Antibody Fv substitutions against a WSD1-like domain protein

The target was an O-acyltransferase WSD1-like N-terminal domain-containing protein from Actinomycetota.

Target sequence: MPAERLTALDASFLYLEKPGVHMHVAGLSIFGPREDGTHLTYDDVERVVEARLRLAPRLRRKLLAVPGNISRPVWVDDDRFDLDFHLRRASVPSPGGRFELERAAGRVLSRPLDRTKPLWELYVFEDLAEDRTAVLLKLHHAMADGIGG

Starting Fv, with the heavy and light chains each numbered sequentially: VH: DVQLQESGPSLVKPSQTLSLTCSVTGDSIADNQNSWIRKFPGNRLEYMGYVDEDGLLNYNPSLKSRISITRDTSKNQYYLDLNSVTTEDTATYYCANLQKDYWGQGTLVTVSA VL: DIVLTQSPATLSVTPGNSVSLSCRASQSVIDHLHWYQQKSHESPRLLIKAASTLMSGIPSRFSGSGSGTDFTLSINSVETEDFGMYFCQQDRKTPYTFGGGTKLEIK

Co-folded model of the target and the binder:
Amino acid sequence: MPAERLTALDASFLYLEKPGVHMHVAGLSIFGPREDGTHLTYDDVERVVEARLRLAPRLRRKLLAVPGNISRPVWVDDDRFDLDFHLRRASVPSPGGRFELERAAGRVLSRPLDRTKPLWELYVFEDLAEDRTAVLLKLHHAMADGIGG
Amino acid sequence: DVQLQESGPSLVKPSQTLSLTCSVTGDSIADNQNSWIRKFPGNRLEYMGYVDEDGLLNYNPSLKSRISITRDTSKNQYYLDLNSVTTEDTATYYCANLQKDYWGQGTLVTVSA
Amino acid sequence: DIVLTQSPATLSVTPGNSVSLSCRASQSVIDHLHWYQQKSHESPRLLIKAASTLMSGIPSRFSGSGSGTDFTLSINSVETEDFGMYFCQQDRKTPYTFGGGTKLEIK
């Protein structure tokens, strides 16, 4: 199951249209039920993310502006990192089909990331139509473009 | 100053839908996580759910089949519907913003035949 | 769900004495544990945020400590206006949950 969940996240890239004024990169992955009738849950995603945070320390780093803007911002560790801020459980309005999911994703993507925190958010949409789960990654372009680290 | 005010019926019959409104002044519900909380007789508090700044929902799983939270940002109001109520739903209902510590005064709703 | 267990359920105290109220979480909430006071016929009021941060306007006789699963609210020299219900609340994971409460009453 862990390998299958990782493969589904990687293989099911669905890029939403970027918001017009924001420097976000997004990926929406939609999962159906597994062979045994179970489905991807928030708890499943949380376990994967917790395991991966150790391997990707930049996900716990934030930008710190240099006073007076005399140089580029620097990446520093977020001593107050809170996974619950970044990994969010959500529902969309009934019936939870593609239209409702795309509207919810659009609203999420149009809201700027909080610059005082690591520049990503991950949403788990449970209870979608046809017993599906969706995962939406919202990531600032600066973090996605491989800021060294 | 921020004020939250609950309104709606104080008596609801079993099997009906309990419907409440939270009217907010002094802050925008479009910028906040907007919660409903209830207090049962015997002083037990239950977090019911919220609608956030993006219109996303988060419901207590114990209520998920019966609860609906919606909002109207043009009126700066958000709403609670709880379907198929029983006498165990008798409680004081609060709207609240837990992040900023704003609470309504609470409204007692009694479910009785 | 994260269960918060408060003890004691009722605490009788003579004004002027000090008390401690306990809140235990069924799994770690780190420091995402908050303390509320609710007096009769009033809405809850936040006393302590994030385990130990005293809210503005709350008397310094209130303090909070703990992390992980075990948390304490302390009241030094209880005053008559302190009687009422005290709840702990966690927002580490949804659904957010409250403890069962401790009633502080005059002895």
């Amino acid at each position: 199951m862990p390998a299958e969940r990782l493969t589904a996240l990687d293989a099911s890239f669905l890029y939403l249209e970027k918001p017009g004024v924001h420097m976000h990169v997004a990926g929406l992955s939609i999962f159906g039920p597994r062979e045994d009738g179970t489905h991807l849950t928030y708890d499943d995603v949380e376990r994967v993310v917790e395991a991966r945070l150790r391997l990707a320390p930049r996900l716990r780093r934030k930008l710190l502006a240099v006073p007076g803007n005399i140089s580029r911002p620097v990446w520093v560790d977020d001593d107050r990192f809170d996974l619950d801020f970044h990994l969010r459980r959500a529902s969309v309005p009934s019936p939870g089909g593609r239209f409702e999911l795309e509207r919810a994703a659009g609203r999420v993507l149009s809201r700027p990331l909080d610059r005082t925190k690591p520049l990503w958010e991950l949403y788990v949409f449970e209870d979608l139509a046809e017993d599906r789960t969706a995962v939406l990654l919202k990531l600032h372009h600066a973090m996605a473009d491989g800021i060294g680290g | 100053d921020v004020q939250l005010q609950e309104s709606g019926p104080s008596l609801v019959k079993p099997s009906q839908t309990l419907s409440l409104t939270c009217s907010v002044t002094g802050d925008s519900i479009a910028d906040n996580q907007n919660s409903w909380i209830r207090k049962f007789p015997g002083n037990r508090l239950e977090y019911m759910g919220y609608v956030d700044e993006d219109g996303l929902l988060n419901y207590n799983p114990s209520l998920k089949s019966r609860i609906s939270i919606t909002r109207d940002t043009s009126k700066n109001q958000y709403y609670l519907d709880l379907n198929s109520v029983t006498t165990e739903d008798t409680a004081t209902y609060y709207c609240a913003n837990l992040q900023k510590d704003y609470w309504g005064q609470g409204t007692l709703v009694t479910v009785s035949a | 769900d994260i269960v918060l267990t408060q003890s004691p359920a009722t605490l009788s105290v003579t004004p002027g004495n000090s008390v401690s109220l306990s809140c235990r979480a069924s799994q770690s909430v780190i420091d995402h544990l908050h303390w509320y006071q609710q007096k009769s016929h009033e809405s809850p009021r936040l006393l302590i945020k994030a385990a130990s941060t005293l809210m503005s306007g709350i008397p310094s006789r209130f303090s909070g400590s703990g992390s992980g699963t075990d948390f304490t609210l302390s009241i030094n020299s209880v005053e008559t206006e302190d009687f009422g219900m005290y709840f702990c609340q966690q927002d580490r994971k949804t659904p957010y949950t409250f403890g069962g409460g401790t009633k502080l009453e005059i002895k």

All structures and binding effects described here were predicted by computation, and none was measured in a laboratory.

The first round tried heavy L56Q/L57F in CDR-H2. Heavy L56 rested against target A90, V108, Y123 and F125, while heavy L57 lay against target S91 and shared a backbone-to-backbone hydrogen bond with it. The pair was strongly disfavored by the calculation, so the starting design remained the incumbent. No reliable binding pose emerged. A polar amide probably suited that hydrophobic patch poorly, although either substitution could have been responsible.

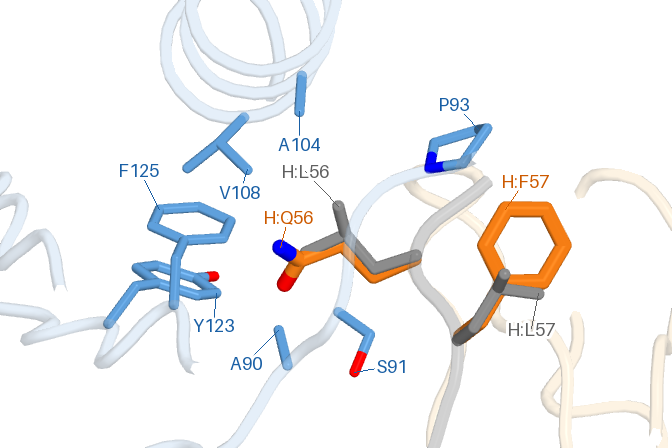
Heavy L56Q/L57F is overlaid on the earlier pose near target A90, S91, V108 and Y123, with old side chains gray, new ones orange and target residues blue. In every panel, a dashed line is a polar contact in that particular model; the description keeps to bonds found in a majority of the models.

Round two made heavy L56A alone, changing the leucine that touched target A90, V108, Y123 and F125. It scored far below the incumbent and could not be placed confidently on the target. Alanine is nonpolar but short, which suggested that the patch needed a side chain large enough to fill it.

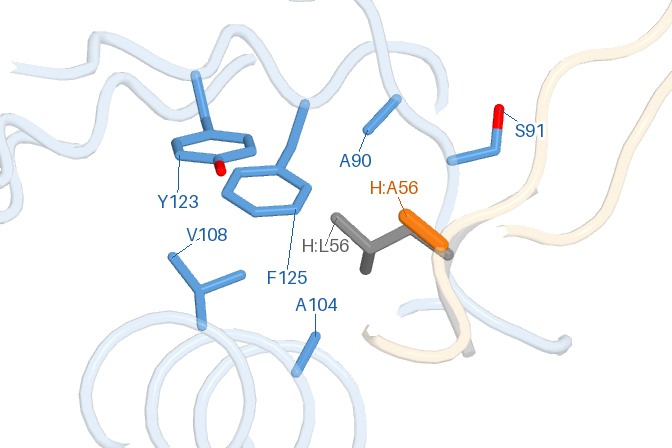
Heavy L56A is overlaid on the earlier pose beside target A90, V108, Y123 and F125.

Round three combined heavy L57D/light R92L. The heavy leucine had paired with the backbone of target S91, and the light arginine, in CDR-L3, had formed a salt bridge with target D84. The combination was predicted to be very damaging and was dropped. With no dependable pose, the cause stayed open: aspartate may have been costly to bury where leucine had sat, and losing the salt bridge may have contributed.

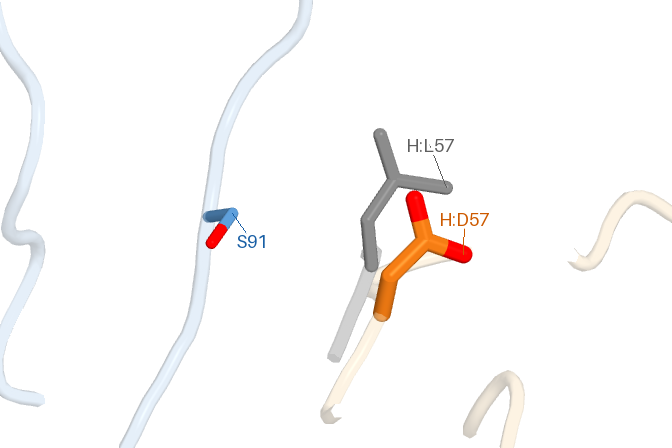
Heavy L57D is shown with target S91.

Next came heavy D54E in CDR-H2, where the aspartate touched target R107, V108 and R111 and formed a salt bridge with the last. The substitution was predicted to diminish binding, and the incumbent stood. The variant's placement was uncertain. Since glutamate keeps the charge and adds one methylene, negative charge alone was apparently insufficient, and geometry probably mattered.

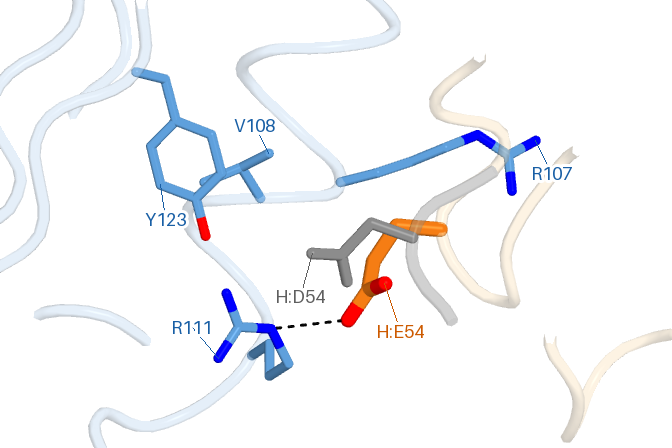
Heavy D54E appears beside target R107, V108 and R111.

In round five, light R92G replaced the arginine that lay against target D84 and paired with its charge. The variant scored about level with the incumbent and was not adopted. Glycine only grazed target D84, so the salt bridge seemed to contribute little overall, as is common for charge pairs exposed to water. That cast suspicion on heavy L57D in round three, without proving it responsible.

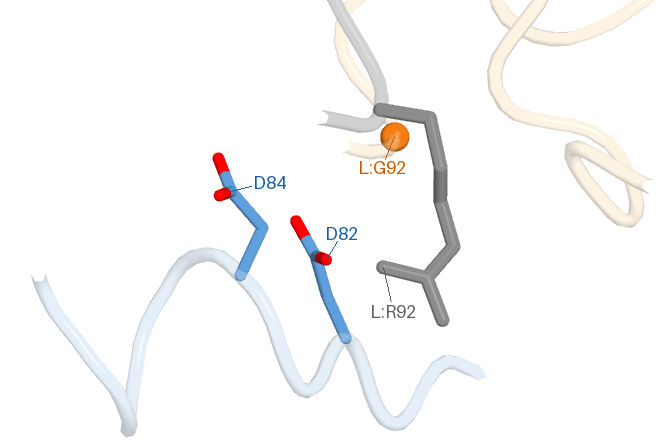
Light R92G is shown with target D82 and D84.

Round six tested heavy L56K at the leucine seated on target A90, V108, Y123 and F125. The calculation strongly disfavored it, and leucine stayed. No convincing pose was found. Lysine has a long aliphatic stem, but its charged tip would presumably be expensive to bury here. Together with alanine and glutamine, it pointed to a need for both bulk and nonpolar character.

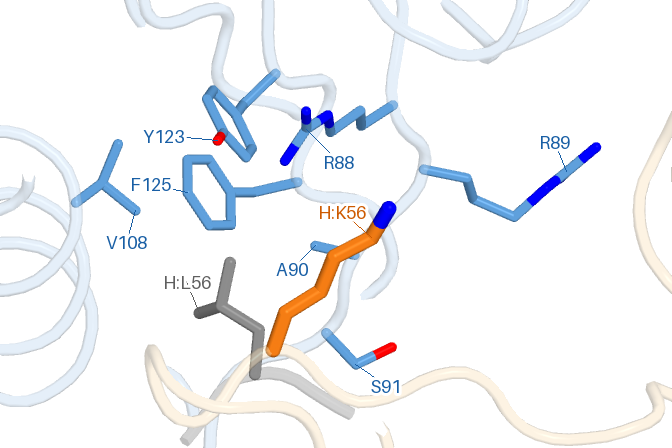
Heavy L56K is overlaid on the earlier pose among target A90, V108, Y123 and F125.

Heavy N58L followed, at a CDR-H2 asparagine that hydrogen-bonded to the backbone of target R89. It was predicted to be tolerated, with essentially no change, and the incumbent was retained. Leucine leaned against target R89 instead, so nonpolar contact may have roughly compensated for the missing hydrogen bond.

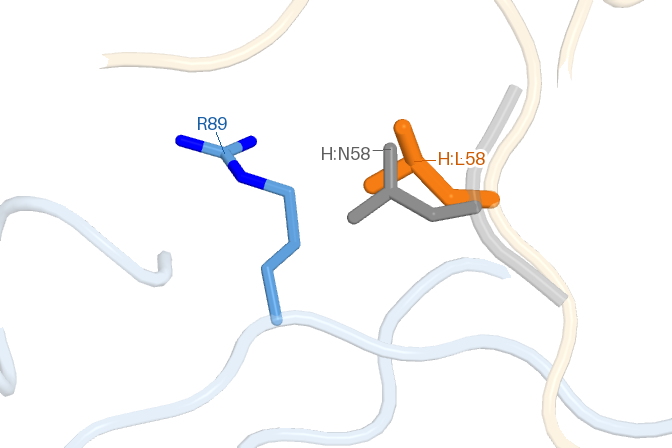
Heavy N58L appears next to target R89.

Round eight introduced heavy D54W, replacing the aspartate that contacted target R107 and V108 and formed a salt bridge with target R111. This was predicted to boost binding, and the variant became the incumbent. Tryptophan lay against target R111 and made a backbone hydrogen bond to target R107. The pose also shifted: heavy Y59 gained contact and a backbone hydrogen bond with target S91, while heavy L56 lost touch with target Y123 and F125. A broad aromatic ring can pair well with arginine, offering a surface that neither acidic residue had, though the shift may also have contributed.

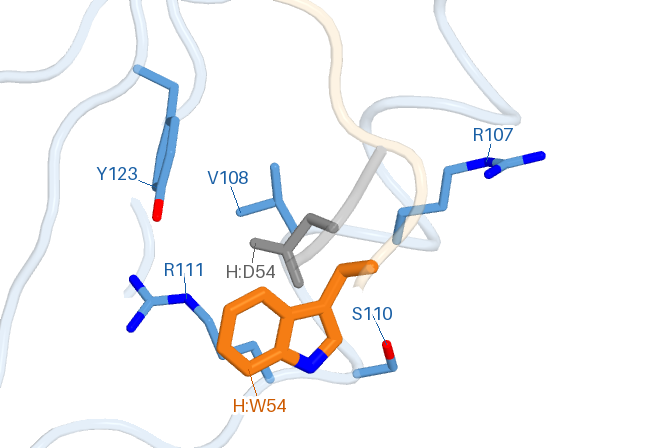
Heavy D54W is shown with target R107, V108, S110 and R111.

On that background, round nine made heavy Y59Q, at the CDR-H2 tyrosine now touching and hydrogen-bonding to target S91. It scored far below the incumbent and gave no trustworthy pose. Glutamine could in principle make the same backbone bond, so the ring probably mattered, either through contact with the target or by supporting the loop.

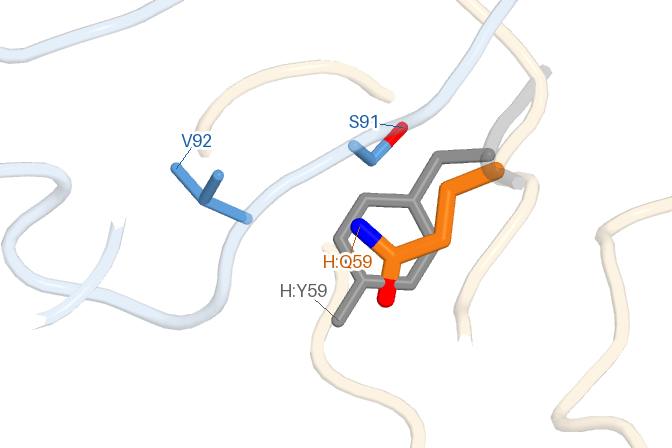
Heavy Y59Q is overlaid on the earlier pose near target S91 and V92.

Round ten paired heavy L57H/Y59S. Both original residues touched target S91 and made backbone hydrogen bonds with it, and the leucine also reached target P93. The pair was predicted to diminish binding sharply and was discarded. The complex could not be modelled with confidence. More polar side chains may have undermined the packing around those bonds, but their separate effects were unresolved.

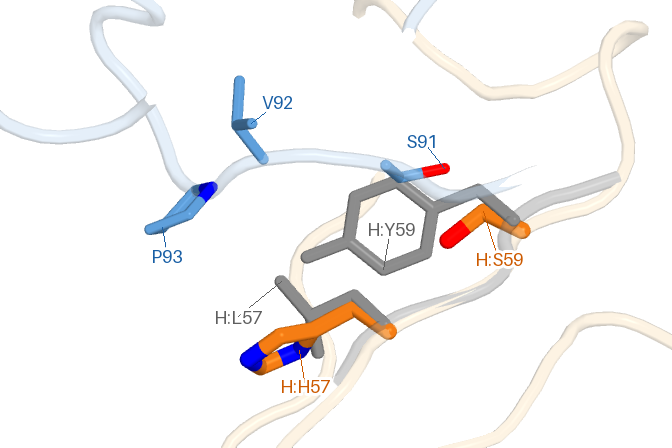
Heavy L57H/Y59S is overlaid on the earlier pose beside target S91, V92 and P93.

Round eleven tried heavy L57Y alone, at the leucine lying against target S91 and P93. This was heavily disfavored by the calculation, leaving the incumbent in place. No clear pose was available to explain it. One plausible reading was that a large, rigid ring fitted poorly where the two backbones had to approach closely.

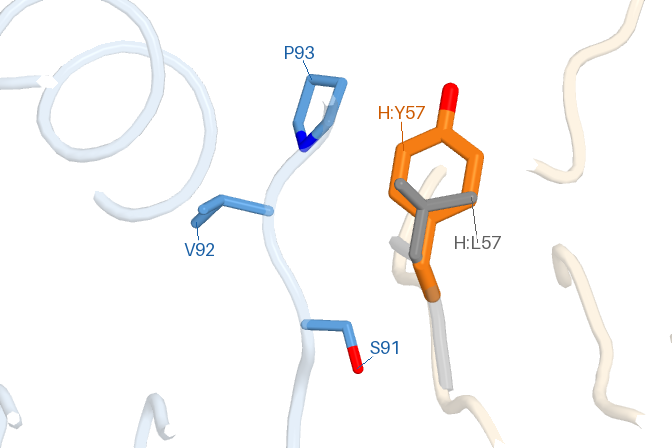
Heavy L57Y is overlaid on the earlier pose with target S91, V92 and P93.

Round twelve brought light R92H/P95K in CDR-L3. By then the arginine formed salt bridges with target D82 and D84, while the proline only brushed target R89. The pair was predicted to be advantageous and was carried forward. Light H92 touched and hydrogen-bonded to target D84, and light K95 lay against target R89 despite their like charges. Light H32 also gained contact and a hydrogen bond with target D84, and heavy L56 reached target A104. The added bonding and packing may have outweighed the repulsion, but neither substitution could be credited alone.

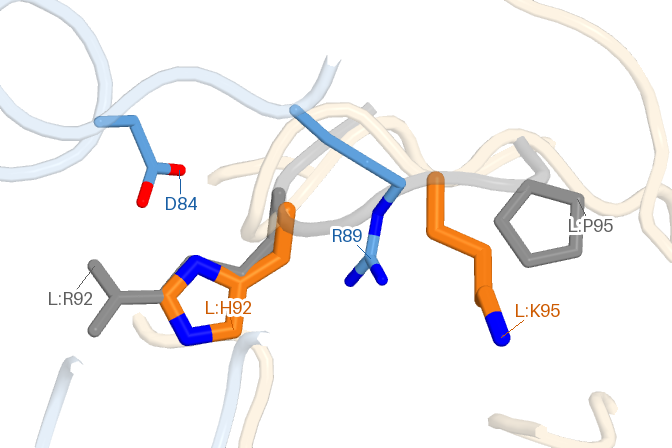
Light R92H/P95K is shown with target D84 and R89, with the old binder overlaid on the new pose.

Round thirteen joined heavy L57V/light K93T. The leucine contacted target S91 and P93. The CDR-L3 lysine rested on target Y42 and E46, formed salt bridges with target D43 and E46, and made backbone hydrogen bonds to target D84 and R89. The variant scored below the incumbent and was set aside. It took a different pose, with heavy V57 pairing with the backbone of target R89 instead of S91, and light T93 scarcely reaching target D82. Losing the lysine's network, changing the backbone pairing, or both could have explained the decline.

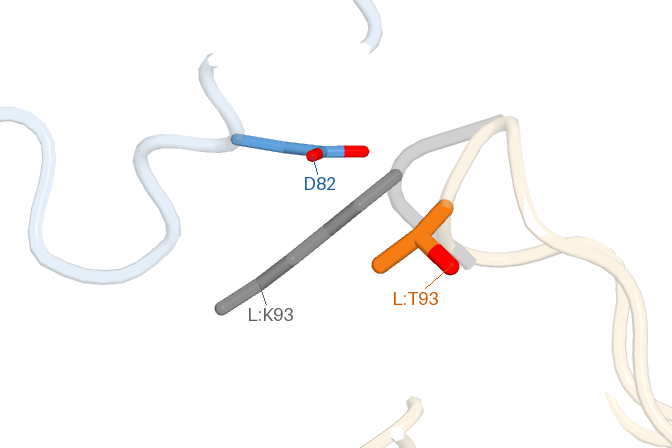
Light K93T is shown with target D82, with the old binder overlaid on the new pose.

In round fourteen the substitutions were heavy E53Q/light T94N. The CDR-H2 glutamate had no consistent target contact, and the CDR-L3 threonine touched target R89. The calculation favored the pair, making this variant the incumbent. Heavy Q53 likewise found no steady partner, whereas light N94 contacted target R88 and R89 and hydrogen-bonded to the latter's backbone. An amide suits an exposed strand edge, so that bond was a plausible reason, although an indirect effect of removing the heavy-chain charge could not be excluded.

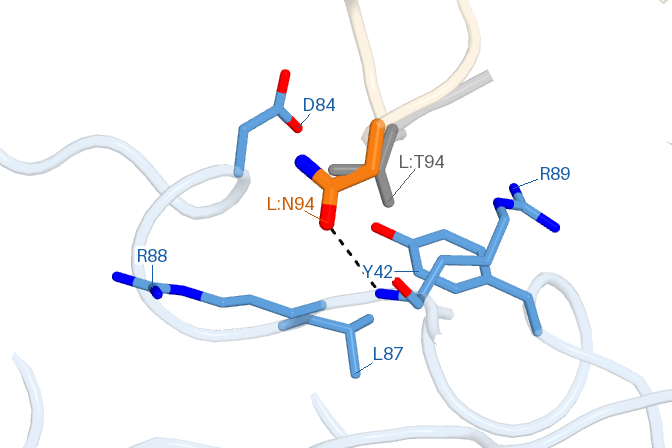
Light T94N appears among target L87, R88 and R89.

Round fifteen tested heavy N58H, at an asparagine that now only skimmed target R89 and S91. It was predicted to diminish binding and was not kept. Histidine hydrogen-bonded to the backbone of target R89 and touched target A90, while light N94 switched its bond from the backbone of target R89 to that of L87. Heavy L56 gained target R107 but lost target Y123, a contact it had recovered by then. Since leucine had been tolerated here on an earlier background, competition with light N94 seemed a likelier cause than a strict need for asparagine.

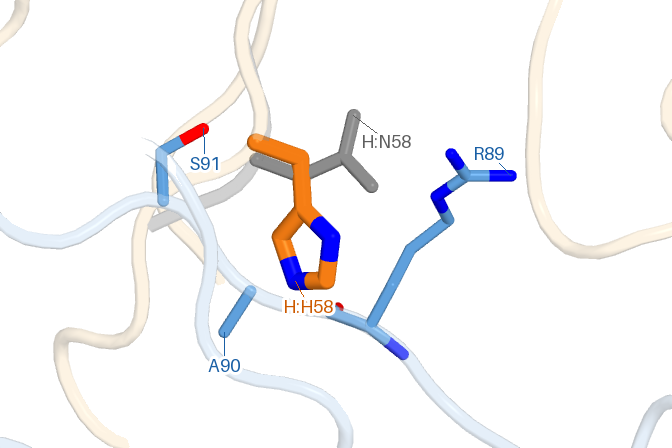
Heavy N58H is shown with target R89, A90 and S91.

The best design overall came from round fourteen and carried heavy E53Q/D54W and light R92H/T94N/P95K. It scored far above the starting Fv, and its interface was predicted with confidence.

Final Fv: VH: DVQLQESGPSLVKPSQTLSLTCSVTGDSIADNQNSWIRKFPGNRLEYMGYVDQWGLLNYNPSLKSRISITRDTSKNQYYLDLNSVTTEDTATYYCANLQKDYWGQGTLVTVSA VL: DIVLTQSPATLSVTPGNSVSLSCRASQSVIDHLHWYQQKSHESPRLLIKAASTLMSGIPSRFSGSGSGTDFTLSINSVETEDFGMYFCQQDHKNKYTFGGGTKLEIK

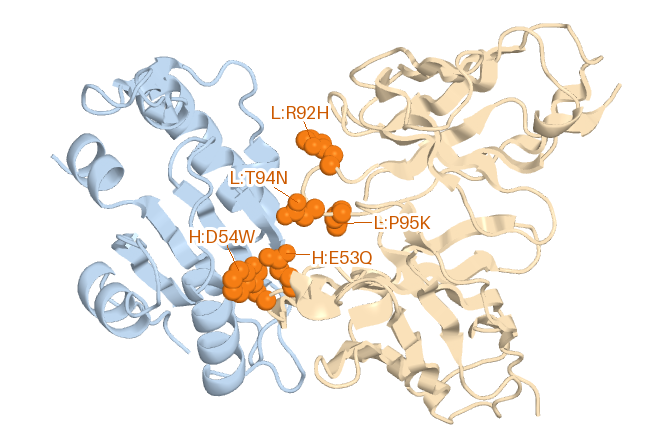
The whole final complex is shown with the target pale blue, the binder pale orange and the side chains that differ from the start as orange spheres.

Against this target, the predictions favored an interface carried mainly by CDR-H2 and CDR-L3. On the heavy chain, that meant a broad aromatic at 54 against target R111 and P112, a bulky nonpolar residue at 56 on target A90, A104, V108 and Y123, and leucine at 57 with tyrosine at 59 along target S91. On the light chain, they favored hydrogen-bonding groups at 32 and 92 near target D84, lysine at 93 reaching target E46, and an amide at 94 beside the backbone of target R89, with lysine accepted at 95. Those light-chain preferences were less certain, resting on contacts and paired substitutions.

The calculations argued against a small or charged residue at heavy 56, glutamate at heavy 54, tyrosine at heavy 57, giving up the ring at heavy 59, and histidine at heavy 58 alongside light N94. The original salt bridges at heavy 54 and light 92 were replaceable, whereas every variant that altered heavy L56, L57 or Y59 was predicted to bind less well.